# Designing a minibinder against a bacterial repeat domain-containing protein

The target is a bacterial repeat domain-containing protein from Albitalea terrae.

Target sequence: MAASCGGGGSDAGSPPFGTAGSGGLSPTKPTTPTSGTQALTVTVIGSGSVISSPAGVNCTSVCTTSFSRGTLVQLTATPGTGVTFSGWTGDCTGQSCSVSMTTDHKVVATFQ

Starting binder: SRRGIRKKYEELMEEALKERDKEKFLRDIQEYKRAVKEAAELMSEEERREIERALDELEEELIEEFERRLRELS

All structures and outcomes here are computed predictions, so real binding may differ.

## 1. K7L

Lys7, in the binder's first helix, rests against target Val83. With leucine there, the variant scores far below its parent, the starting design. Leu7 meets target Gly82 and Val83, but binder Lys8 loses its hold on target Gly46 and Thr60, which may explain the drop.

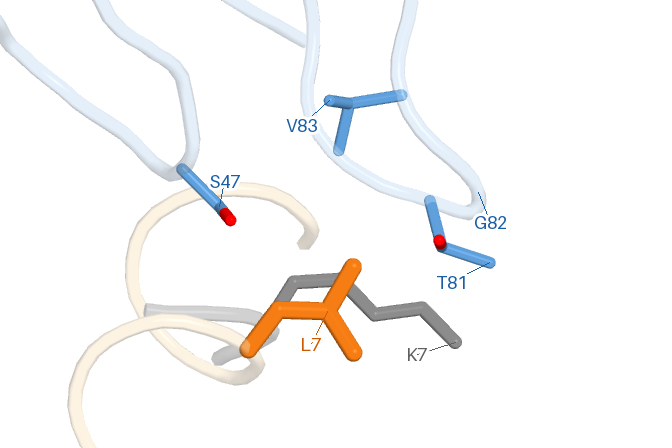
K7L near target Gly82 and Val83, with the old side chain gray, the new one orange and target residues blue. Dashes in these pictures mark polar contacts in a single prediction; some don't hold up in repeat predictions, and the text doesn't count them.

## 2. R3S

Serine replaces binder Arg3, which hydrogen-bonds to the backbone of target Gly82. The substitution is predicted to be harmless, but brings no gain and is not kept. Ser3 only grazes target Val83 and Gln112, so the original bond seems dispensable here.

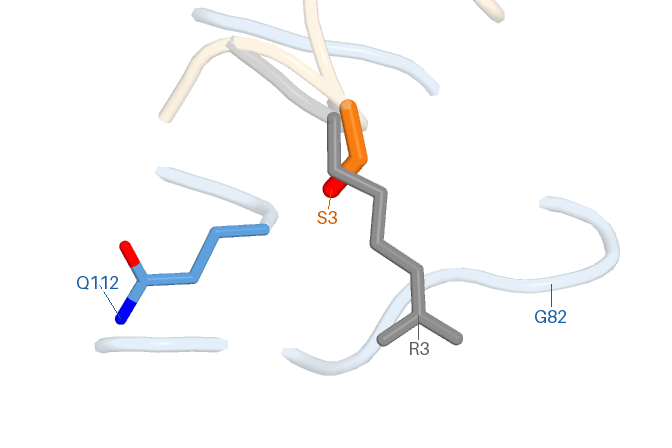
R3S beside target Gly82 and Gln112.

## 3. G4A/K8A

Binder Gly4 shares a backbone-to-backbone hydrogen bond with target Ser47, while binder Lys8 lies against target Gly46 and bonds to the Thr60 backbone. When both become alanine, the modelled interface deteriorates sharply. No reliable binding arrangement emerges; crowding at position 4 or losing the lysine could be responsible.

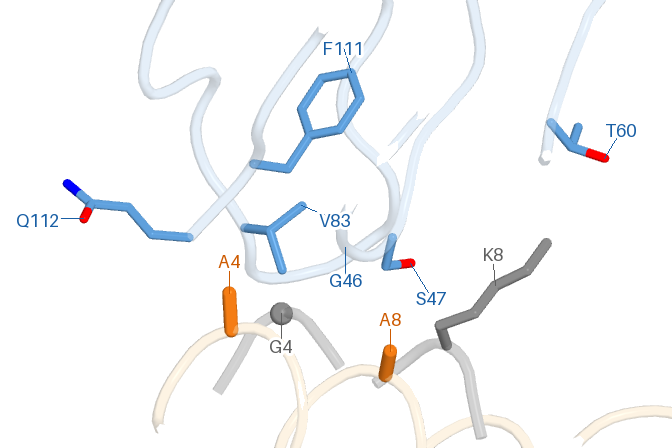
G4A/K8A with target Gly46, Ser47 and Thr60.

## 4. Y32R/V36A

In the binder's second helix, Tyr32 bonds to the backbone of target Gly46, and Val36 packs against target Ile45. This variant scores below the parent. Arg32 reaches the backbone of target Val44 and Thr60, but binder Lys8 loses its Thr60 bond and Ala36 hardly meets Ile45. These losses probably outweigh the new bonds.

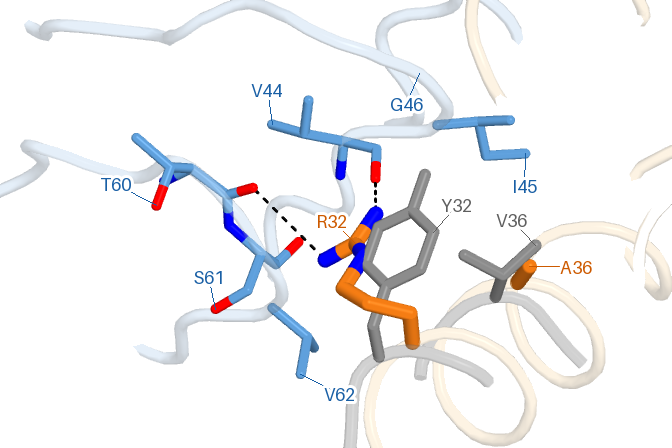
Y32R/V36A with target Val44, Ile45, Gly46 and Thr60.

## 5. G4T

Binder Gly4, the backbone partner of target Ser47, now changes alone. Threonine is predicted to be very harmful, and the binder cannot be placed with confidence. A branched side chain likely keeps the backbones from approaching closely.

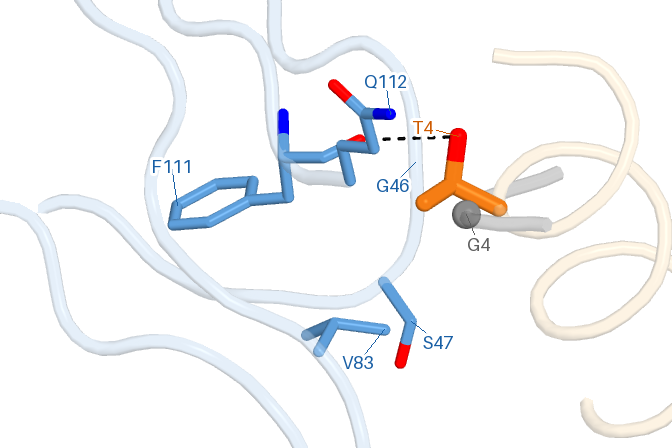
G4T near target Gly46, Ser47 and Phe111.

## 6. K7R/K8E

These substitutions alter binder Lys7, on target Val83, and binder Lys8, on target Gly46 and Thr60. The variant falls far below the parent, with no dependable docking. Glutamate cannot donate lysine's hydrogen bond to a backbone carbonyl, a plausible cause that this pair does not isolate.

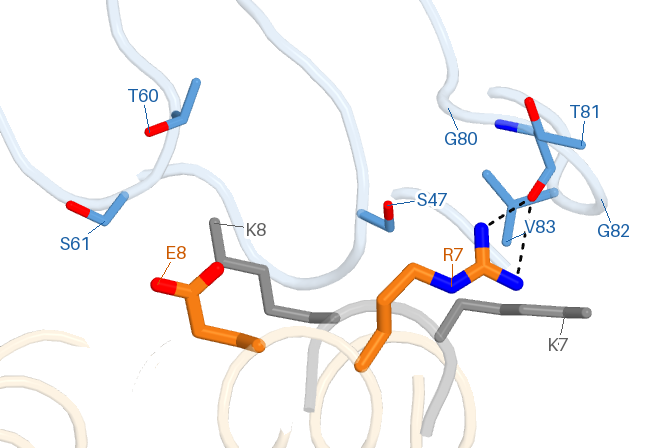
K7R/K8E with target Ser47, Thr60 and Val83.

## 7. K8R/E11L

Binder Lys8 contacts target Gly46 and Thr60; a helical turn along, Glu11 hydrogen-bonds to target Ser47. Changing both is predicted to do severe harm and leaves the binder's position uncertain. Arginine keeps the charge but may fit poorly, and leucine's side chain cannot hydrogen-bond.

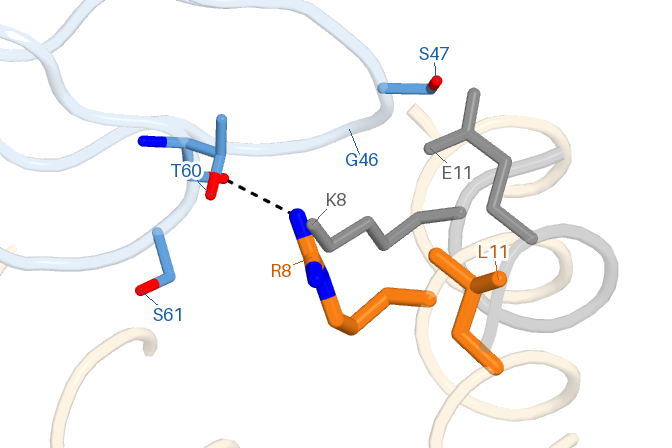
K8R/E11L with target Gly46, Ser47 and Thr60.

## 8. E11T/Y32N

Smaller polar residues replace binder Glu11 and Tyr32, which bond to target Ser47 and Gly46 respectively. The modelled interface deteriorates. Neither newcomer keeps a steady target contact, probably for lack of reach to the old partners.

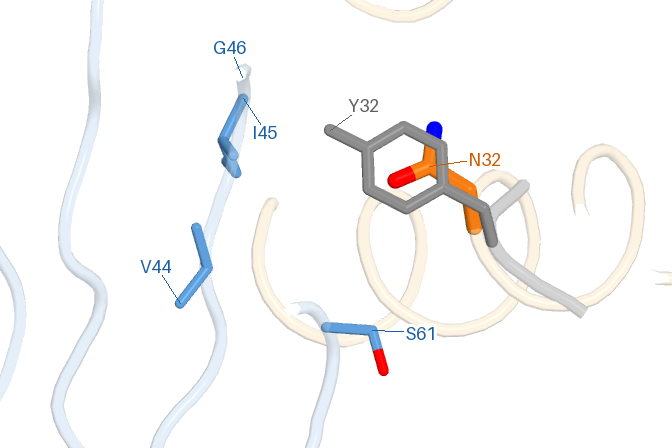
Y32N near target Ile45, Gly46 and Ser61.

## 9. K8E/V36R

The charge reverses at binder Lys8, beside target Gly46 and Thr60, and arginine replaces binder Val36 on target Ile45. The result scores far below the parent and yields no trustworthy complex. Losing lysine's bond could explain this, as could pressing a bulky, charged group against nonpolar isoleucine.

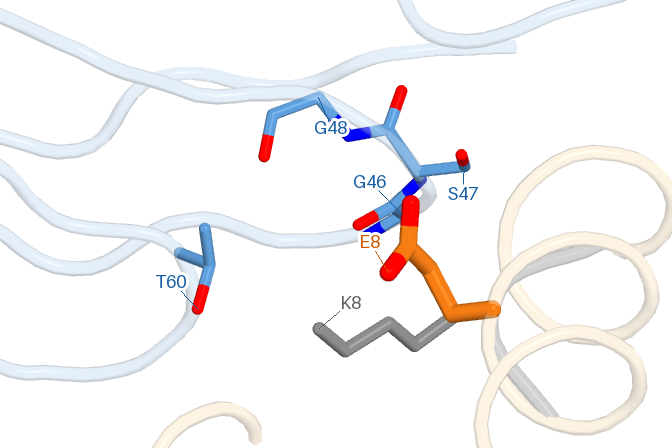
K8E laid onto the parent's pose, near target Gly46, Ser47 and Thr60.

## 10. A39G

Ala39, in the binder's second helix, sits against the target's strand residues Thr43 and Val108. With glycine there, the modelled interface improves, and this variant becomes the parent. Gly39 only brushes those residues, but binder Leu42 now packs against target Lys106 and Val108. Removing the methyl group may let the helix settle closer.

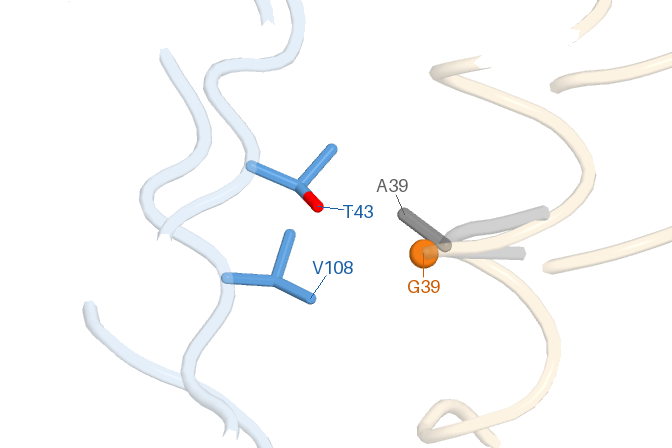
A39G beside target Thr43 and Val108.

## 11. R3K/K8L

In this parent, Arg3 lightly touches target Gly82, Val83 and Gln112, while binder Lys8 still engages target Gly46 and Thr60. The pair of substitutions is predicted to be very harmful. Lys3 bonds to the Gly82 backbone and Leu8 rests on target Ser47, but these contacts apparently cannot replace the lost Thr60 bond.

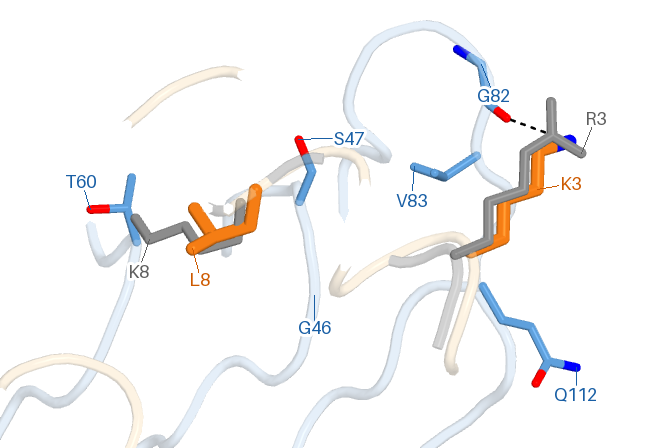
R3K/K8L with target Ser47, Thr60, Gly82 and Gln112.

## 12. I5V/G39A

Binder Ile5, packed against target Ile45, is shortened, and binder Gly39, skimming target Thr43 and Val108, reverts to alanine. The modelled interface deteriorates greatly. Val5 merely grazes target Gly46, and as Ala39 regains its packing, binder Leu42 loses its own. That fits alanine acting as a spacer, though I5V may share the blame.

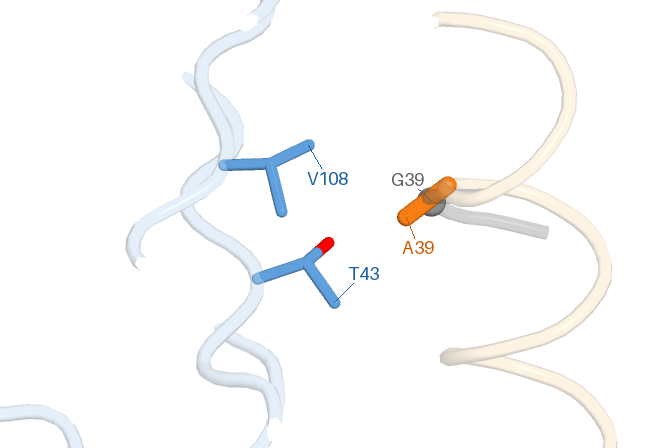
G39A beside target Thr43 and Val108.

## 13. Q30R/Y32D

Binder Gln30 has no lasting target contact, whereas binder Tyr32 bonds to the backbone of target Gly46 and leans on Ser61. The variant scores above the parent, and both substitutions carry forward. Asp32 hydrogen-bonds to Ser61, while binder Lys8 adds a bond to the backbone of target Val44 and packing against Ser47. The small acidic residue may help position that lysine. Arg30 makes no steady target contact, but an indirect contribution remains possible.

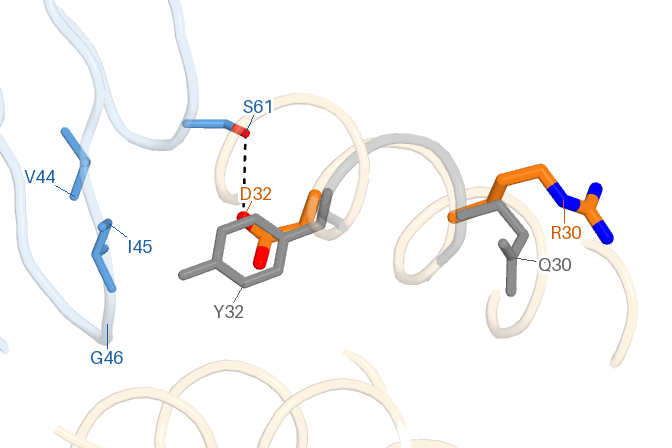
Q30R/Y32D with target Val44, Gly46 and Ser61.

## 14. V36H/M43I

Binder Val36 and the loop residue Met43 both cover target Ile45, with Met43 also reaching target Thr89. Replacing them puts the variant far below the parent, without a credible docked structure. Larger, more polar histidine and branched isoleucine may each fit this patch badly.

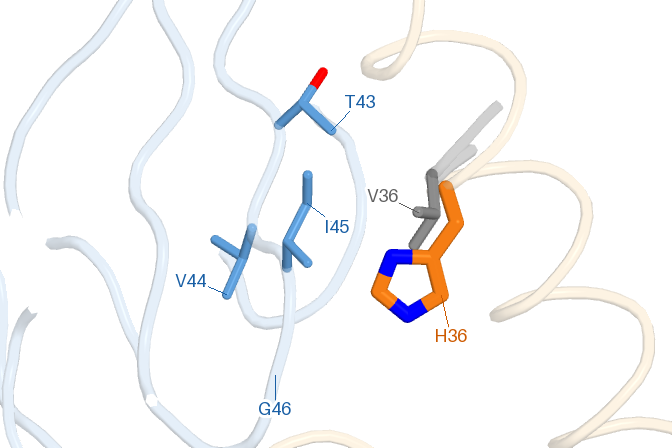
V36H near target Thr43 and Ile45.

## 15. R3T/D32N

The parent's Arg3 bonds to the backbone of target Gly82, and its Asp32 to target Ser61. Together, the substitutions are predicted to be harmful. Both bonds vanish, binder Ile5 leaves target Ile45, and binder Lys8 loses target Val44 and Ser47. Asparagine is about aspartate's size, so the negative charge may matter, although R3T confounds the comparison.

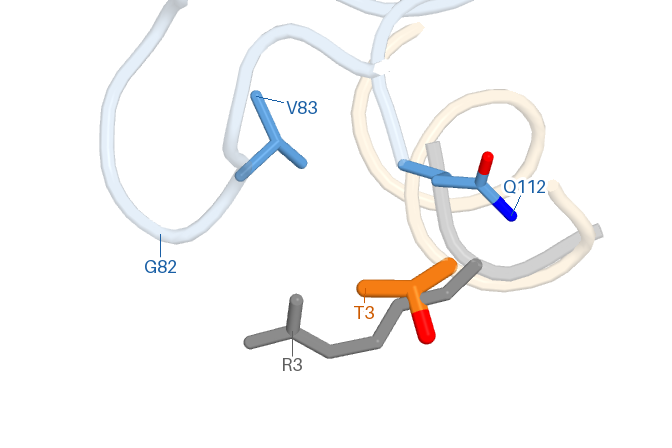
R3T near target Gly82, Val83 and Gln112.

## 16. K8Q/L42D

Binder Lys8 bonds to the backbone of target Val44 and Thr60, and binder Leu42 nestles against target Gly90, Lys106 and Val108. With both replaced, the modelled interface deteriorates severely, and no clear placement remains. Glutamine lacks lysine's charge and reach, and aspartate is ill suited to nonpolar packing; either could be the cause.

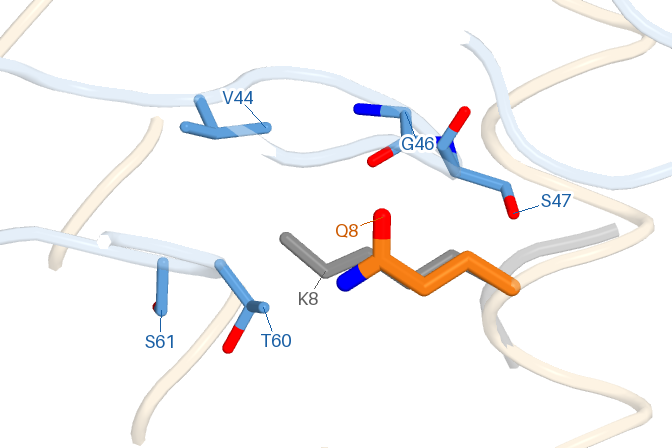
K8Q laid onto the parent's pose, near target Val44, Gly46, Ser47 and Thr60.

## 17. R3N/K7R

Binder Arg3 bonds to the backbone of target Gly82, and binder Lys7 lies on target Val83. This variant scores above the parent and replaces it. Asn3 and Arg7 preserve the same contacts, which leaves the gain unexplained. Arginine's acceptability here points toward K8E as the trouble in variant 6.

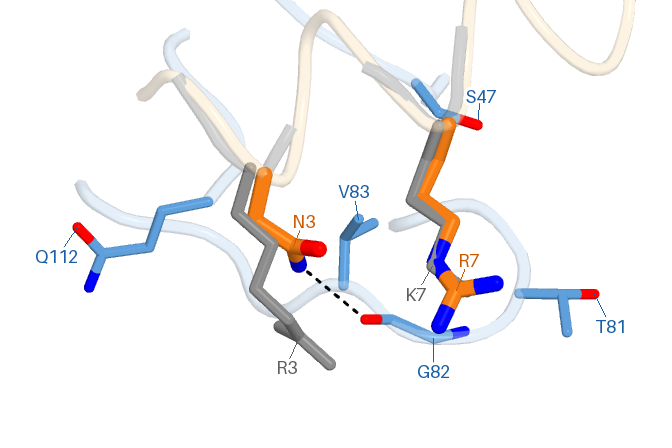
R3N/K7R with target Gly82 and Val83.

## What the target wants from a binder

The best design carries R3N/K7R/Q30R/Y32D/A39G. It scores far above the start, and its interface is predicted with confidence.

Final binder: SRNGIRRKYEELMEEALKERDKEKFLRDIREDKRAVKEGAELMSEEERREIERALDELEEELIEEFERRLRELS

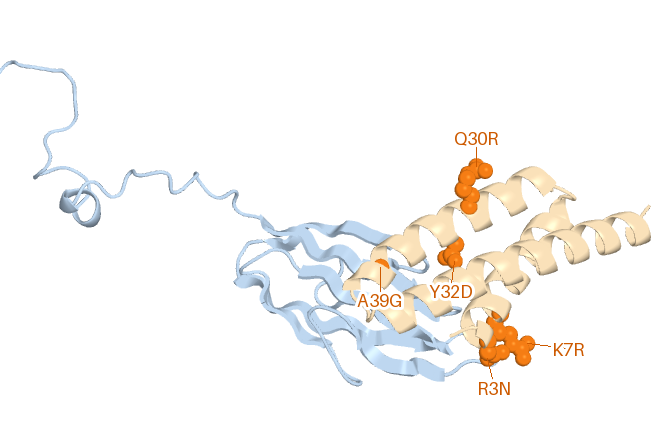
The final complex, with the target pale blue, the binder pale orange and side chains that differ from the start as orange spheres.

On the binder's first helix, the predictions favor Gly4 for close backbone approach to target Ser47, with binder Glu11 bonding to the same serine. They favor Lys8 as a donor to the backbone of target Val44 and Thr60: every variant replacing it fares far worse, though none changes it alone. Position 7 suits a long, basic side chain over target Val83. Position 3, near target Gly82, accepts several polar residues.

On the binder's second helix, the predictions favor aspartate at 32 for target Ser61, and glycine at 39, which appears to bring Leu42 onto target Lys106 and Val108. Nonpolar side chains complete the modelled interface, with binder Ala35 on target Val62 and binder Ile5, Val36 and Met43 around target Ile45.

The predictions argue against added bulk at binder positions 4 and 39 and against leucine at 7. More tentatively, since the evidence comes from paired substitutions, they disfavor replacing Lys8 or Glu11, placing asparagine at 32, and putting polar or charged groups at 36 or 42.